The surface covered by this nanobody runs from a helix across the neighbouring strands and loops of the target, an addiction module toxin of the HicA family from Chloroflexota. It offers charged side chains, exposed backbone and a patch of hydrophobic residues.

Target sequence: MTRLPQIKGDRLVKALQKKDWYIDRSHGSHVIMRNDNKPGSKVVIPVHNKPIKPGILSNILKTTELTIEEIKGLL

Starting nanobody: QVKLEESGGGLVQAGGSLRLSCAASERTESIDRMAWFRQAPGAEREFVAVIRWASGRTYYADSVKGRFTISRDNAKVTVYLQMNNLKREDTAVYFCAVKISRSSGGTYEIDEYWGQGTQVTVSS

Numbering is sequential along each chain and follows no antibody scheme. All structures and outcomes here are computed predictions, and none has been tested by experiment.

Initially, the binder's CDR1 meets target Gln17, Tyr22 and Ile23, CDR2 gathers around target Asp20 and Asp36, and CDR3 covers target Ile23, Val31 and Val47. Each candidate is made from, and compared with, the baseline: the best design so far.

## Candidate 1: Arg33→Phe and Ala54→Arg

Binder Arg33 hydrogen-bonds to the backbone of target Ile23, while Ala54 rests against target Gln17 and Lys18. Replacing both is predicted to be damaging, and the starting design remains the baseline. No reliable binding geometry emerges. Phenylalanine's side chain cannot donate a hydrogen bond, and arginine may crowd the helix, so either could be responsible.

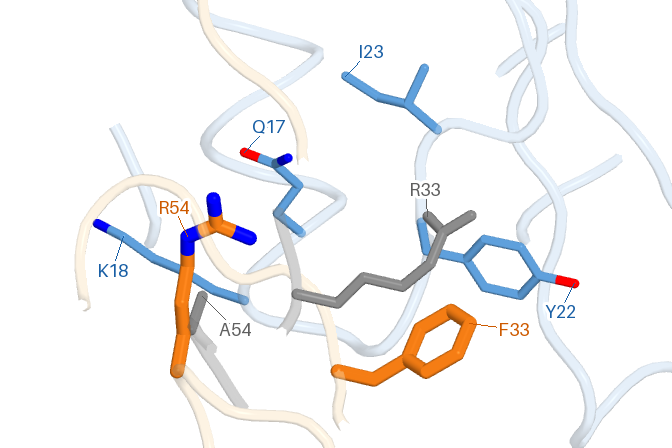
Arg33→Phe and Ala54→Arg near target Gln17, Lys18, Tyr22 and Ile23, with old side chains gray, new ones orange and target residues blue. Throughout, dashed lines are the polar contacts of just the one model drawn; the discussion ignores those that don't recur across predictions.

## Candidate 2: Lys99→Tyr and Tyr108→Phe

In CDR3, Lys99 grazes target Ile23 and Asp24, and Tyr108 lies over target Ile23, Val31 and Val47. The candidate is a poorer predicted binder and is dropped. Its placement is uncertain, so contacts cannot show whether the lost charge, added ring or missing hydroxyl matters.

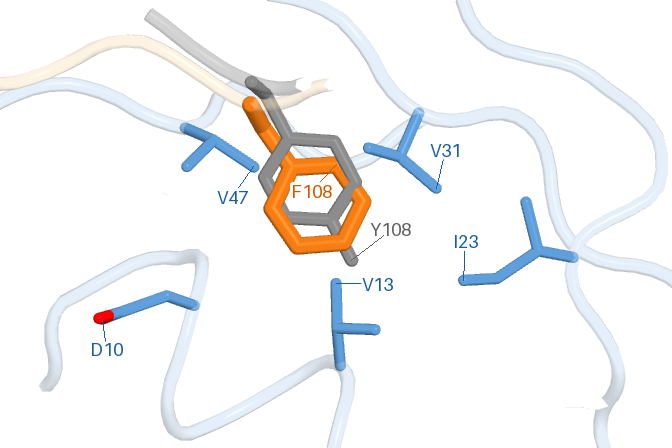
Tyr108→Phe beside target Ile23, Val31 and Val47.

## Candidate 3: Ser101→Ala

Ser101 of CDR3 makes only marginal contact with target Ile23. The substitution is predicted to be beneficial and enters the baseline. Alanine's contact is just as marginal, but binder Tyr108 now also reaches target Asp10. Removing a hydroxyl beside a hydrophobic residue may help the loop settle.

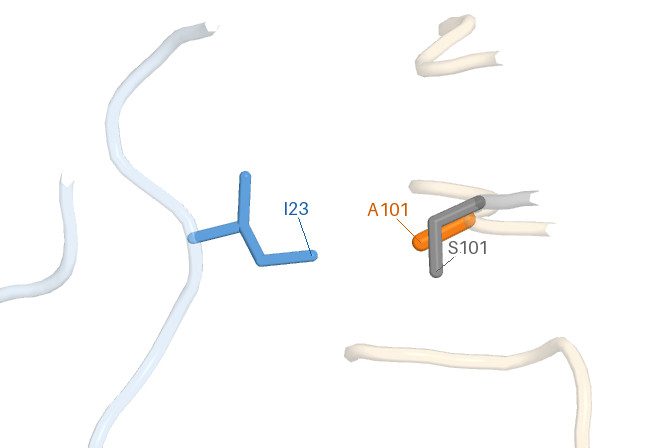
Ser101→Ala beside target Ile23.

## Candidate 4: Ser30→Asn

Ser30, in CDR1, has no persistent partner on the target. With asparagine the nanobody is more likely to bind, by the model, and the substitution is kept. Asn30 leans against target Lys14 and hydrogen-bonds to Gln17, probably because its longer polar side chain spans a gap that serine cannot.

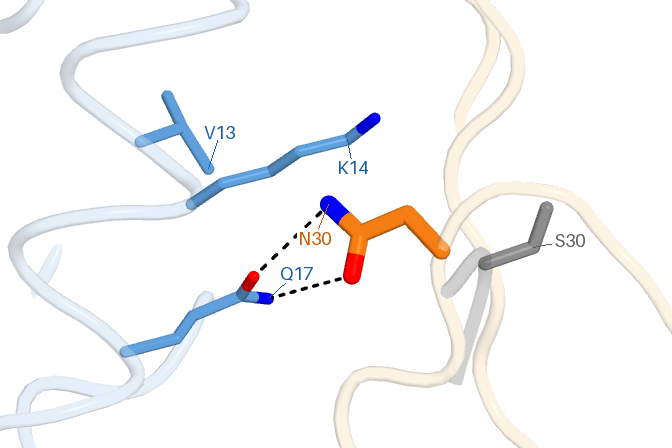
Ser30→Asn near target Val13, Lys14 and Gln17.

## Candidate 5: Arg57→Lys and Ile110→Val

Arg57 in CDR2 forms a salt bridge with target Asp20, and Ile110 in CDR3 touches target Ile23 and Ser26. The pair is predicted to be advantageous, and both are carried forward. Lys57 stays against Asp20 without the salt bridge, while Val110 retains both neighbours. These contacts do not explain the gain.

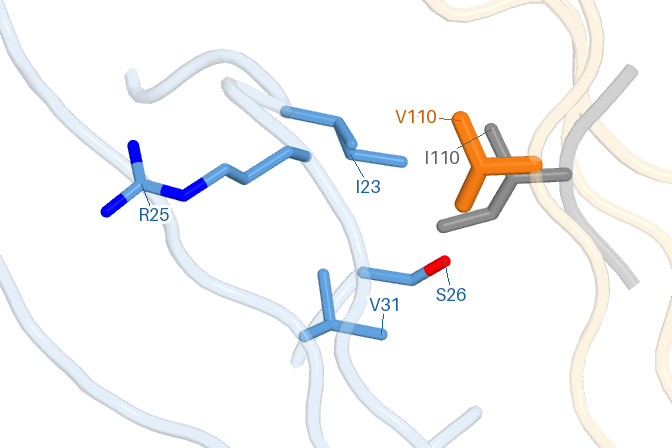
Ile110→Val near target Ile23, Arg25, Ser26 and Val31.

## Candidate 6: Tyr59→Trp

Tyr59 of CDR2 hydrogen-bonds to target Asp20. Tryptophan gives a poorer predicted binder, so tyrosine stays. Trp59 contacts target Asp36 instead. Binder Lys57 gains a salt bridge to Asp20, but Arg52 loses its own and Ser55 lets go of that residue. The tyrosine hydroxyl seems to support a network that the larger ring disturbs.

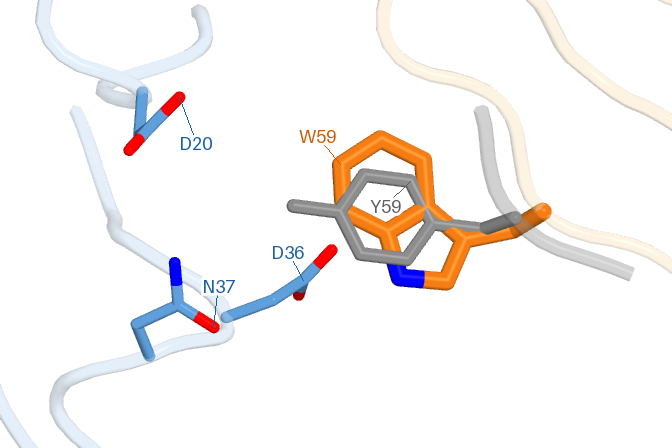
Tyr59→Trp near target Asp20, Asp36 and Asn37.

## Candidate 7: Ser55→Tyr

Ser55, also in CDR2, sits against target Asp20 and hydrogen-bonds to it. This substitution is predicted to be strongly deleterious and is discarded. The model finds no dependable arrangement of the complex. Tyrosine carries its hydroxyl much farther from the backbone, on a ring that probably does not fit.

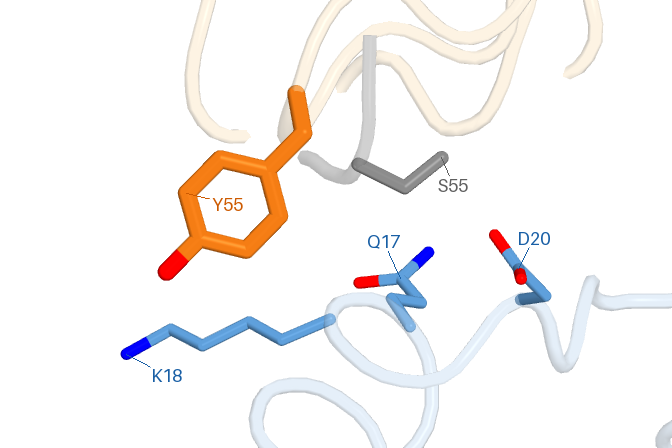
Ser55→Tyr near target Gln17, Lys18 and Asp20.

## Candidate 8: Arg33→Leu

Binder Arg33, which bonds to the backbone of target Ile23, now changes alone. By the model, binding becomes far less likely, and arginine is retained. The nanobody cannot be placed with confidence. Leucine, like phenylalanine earlier, has no side-chain donor, suggesting that this target strand needs a polar partner.

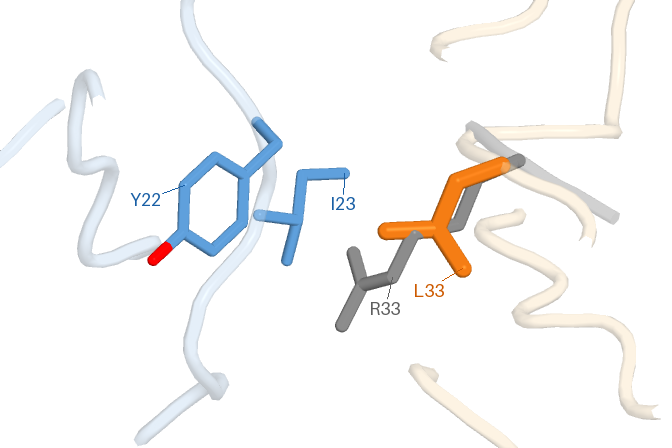
Arg33→Leu beside target Tyr22 and Ile23.

## Candidate 9: Lys57→Arg and Ser103→Phe

Binder Lys57 touches target Asp20, while Ser103 in CDR3 only brushes target Asp10. Together the substitutions make a much poorer predicted binder, and the baseline stands. Arg57 touches Asp20 without recovering its salt bridge, Phe103 meets target Asp10 and Val47, and binder Tyr59 gains contact with target Asp36. However, binder Asn30 loses both of its helix contacts. Accommodating the new ring may displace CDR1, though neither substitution is tested alone.

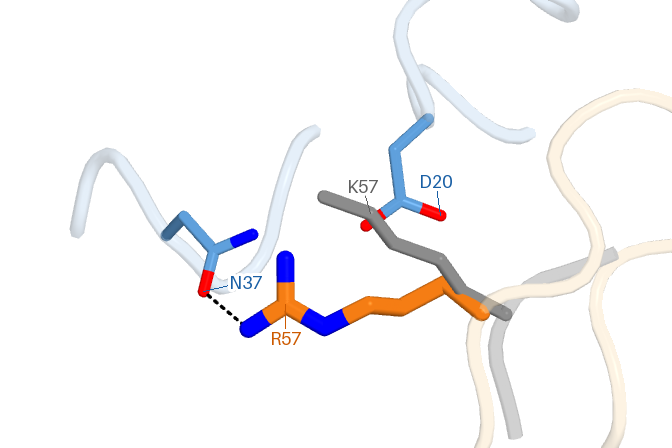
Lys57→Arg near target Asp20 and Asn37.

## Candidate 10: Arg52→Val and Ser55→Thr

Arg52 of CDR2 forms salt bridges with target Asp20 and Asp36 and lies against Tyr22; binder Ser55 hydrogen-bonds to the same Asp20. The combination is predicted to be severely damaging and is rejected. No trustworthy complex results. Valine lacks arginine's charge and reach, a plausible cause, although threonine's extra methyl could also interfere.

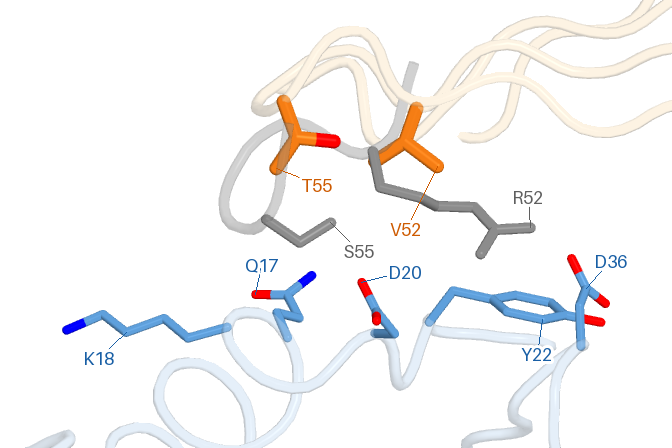
Arg52→Val and Ser55→Thr near target Asp20, Tyr22 and Asp36.

## Candidate 11: Ala54→Ser and Ser103→Gln

Binder Ala54 nestles against target Gln17 and Lys18, and Ser103 skims target Asp10. This candidate is much less likely to bind, by the model, and is set aside. Its position on the target is unresolved. Either new side chain might bury a polar group without finding it a partner.

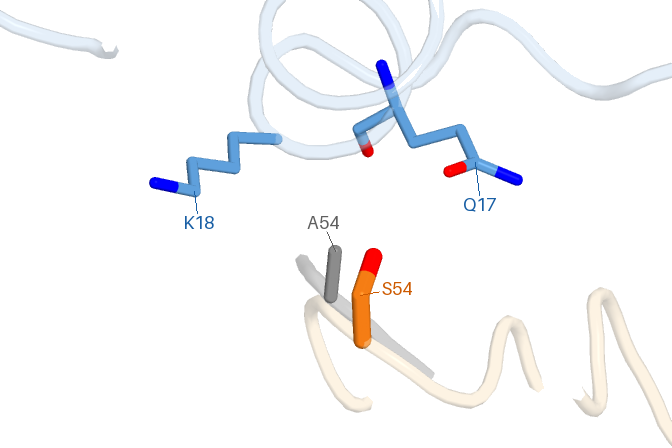
Ala54→Ser beside target Gln17 and Lys18.

## Candidate 12: Ser103→Phe and Tyr108→Ala

Within CDR3, Ser103 scarcely reaches target Asp10, whereas Tyr108 covers target Asp10, Val31 and Val47. The result is a better predicted binder and becomes the baseline. Phe103 lies across target Asp10, Val13, Lys14 and Val47, while Ala108 keeps only Val47. The backbone of binder Gly106 gains a hydrogen bond to target Asn49, and binder Asn30 leaves target Lys14 but holds Gln17.

Candidate 9 also carries Phe103, but alongside Tyr108. The two rings may compete for space, so that shrinking one side chain lets the other settle against the helix. This remains an inference, since those candidates also differ at position 57.

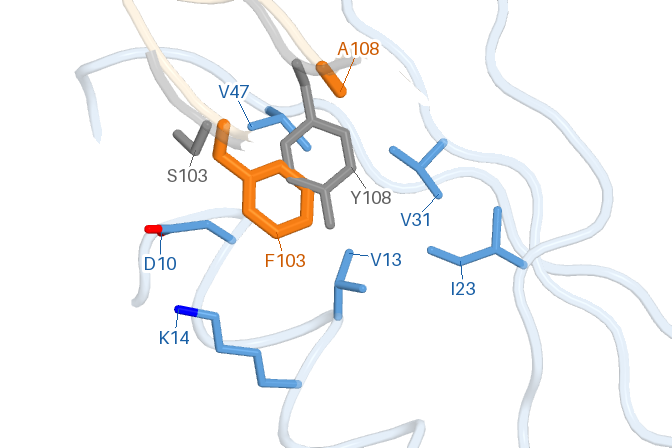
Ser103→Phe and Tyr108→Ala near target Asp10, Val13, Lys14, Val31 and Val47.

## Candidate 13: Asn30→Phe

Binder Asn30 hydrogen-bonds to target Gln17. Phenylalanine here is predicted to be highly deleterious and is not adopted. It touches target Lys14 but cannot make that bond. Although binder Phe103 adds target Val31, the bond from binder Gly106 to target Asn49 disappears. Added nonpolar contact apparently does not repay the lost hydrogen bonds.

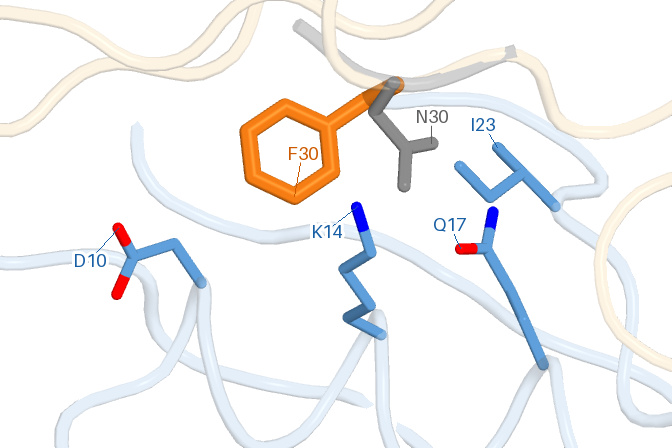
Asn30→Phe near target Asp10, Lys14 and Gln17.

## Candidate 14: Ala101→Asn

Binder Ala101 sits just within reach of target Ile23. Asparagine yields a far poorer predicted binder, so alanine remains. Asn101 contacts Ile23 and hydrogen-bonds to target Gln17, and binder Phe103 reaches target Val31, but binder Asn30 loses its bond to Gln17. The two asparagines may compete for one partner, so a new hydrogen bond need not be a net gain.

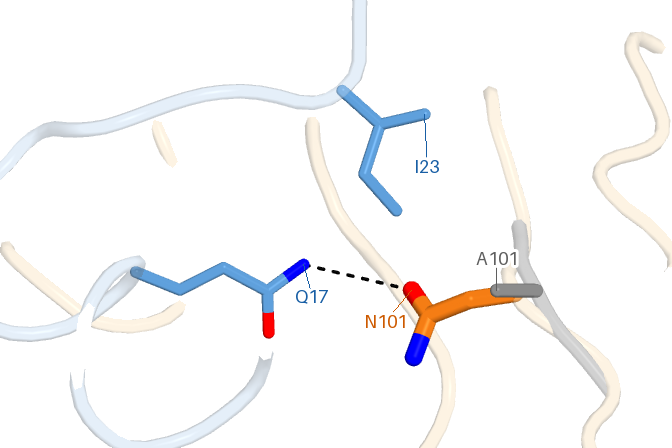
Ala101→Asn beside target Gln17 and Ile23.

## Candidate 15: Glu29→Ile and Arg52→Tyr

Glu29 in CDR1 forms a salt bridge with target Lys14 but lies near the like-charged target Asp10. Binder Arg52 bridges target Asp20 and Asp36 and touches Tyr22. The pair is predicted to be damaging, leaving the baseline unchanged. Ile29 finds no lasting contact, Tyr52 keeps only Tyr22, and binder Ser55 and Tyr59 lose their bonds to Asp20. Any relief from repulsion is probably outweighed by the lost polar interactions.

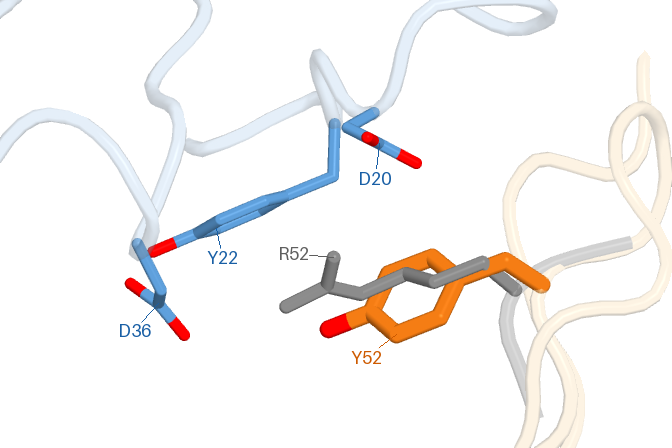
Arg52→Tyr near target Asp20, Tyr22 and Asp36.

## Candidate 16: Asp32→Trp and Gly106→Thr

Asp32 of CDR1 fits against target Tyr22 and Ile23 and hydrogen-bonds to Gln17 and the Ile23 backbone. Binder Gly106 bonds through its backbone to target Asn49. The model makes this candidate far less likely to bind, and neither substitution is kept. No convincing bound structure appears. Tryptophan may overfill a polar site, or threonine may restrict the CDR3 backbone.

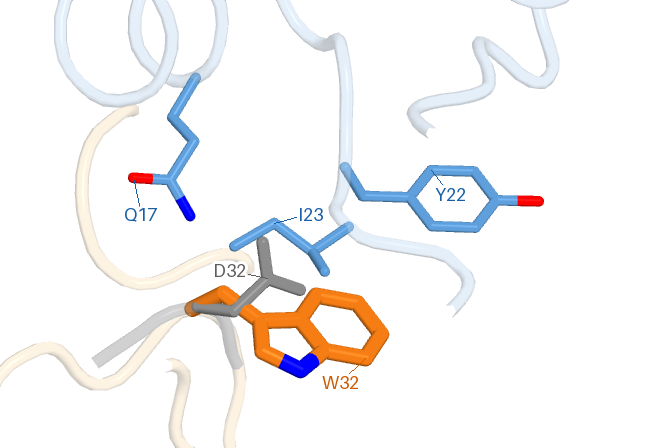
Asp32→Trp near target Gln17, Tyr22 and Ile23.

## The resulting design

Candidate 12 is the best overall, and a far better predicted binder than the start. It carries Ser30→Asn, Arg57→Lys, Ser101→Ala, Ser103→Phe, Tyr108→Ala and Ile110→Val.

Final nanobody: QVKLEESGGGLVQAGGSLRLSCAASERTENIDRMAWFRQAPGAEREFVAVIRWASGKTYYADSVKGRFTISRDNAKVTVYLQMNNLKREDTAVYFCAVKIARFSGGTAEVDEYWGQGTQVTVSS

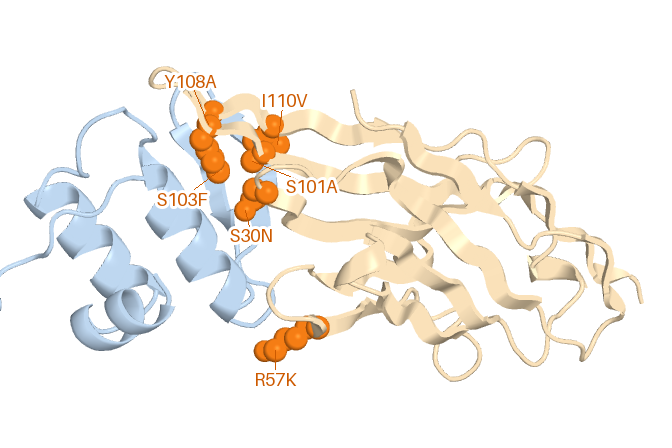
The final complex, with the target pale blue, the binder pale orange and side chains that differ from the start as orange spheres.

## What this target wants

Around target Asp20 and Asp36, the predictions favor positive charge and well-placed hydroxyls, supplied by binder Arg52, Ser55 and Tyr59. At target Gln17 and the Ile23 backbone, they favor the hydrogen-bonding binder residues Asn30, Asp32 and Arg33. Over the target's hydrophobic patch, they favor an aromatic ring at binder position 103 paired with a small residue at 108, with Ala101 and Val110 beside target Ile23.

The predictions argue against hydrophobic replacements for the polar anchors, larger side chains at binder positions 55, 59 and 101, and probably rings at both 103 and 108. Ala54 and Gly106 are prudently left small, although each is changed only in combination with another residue.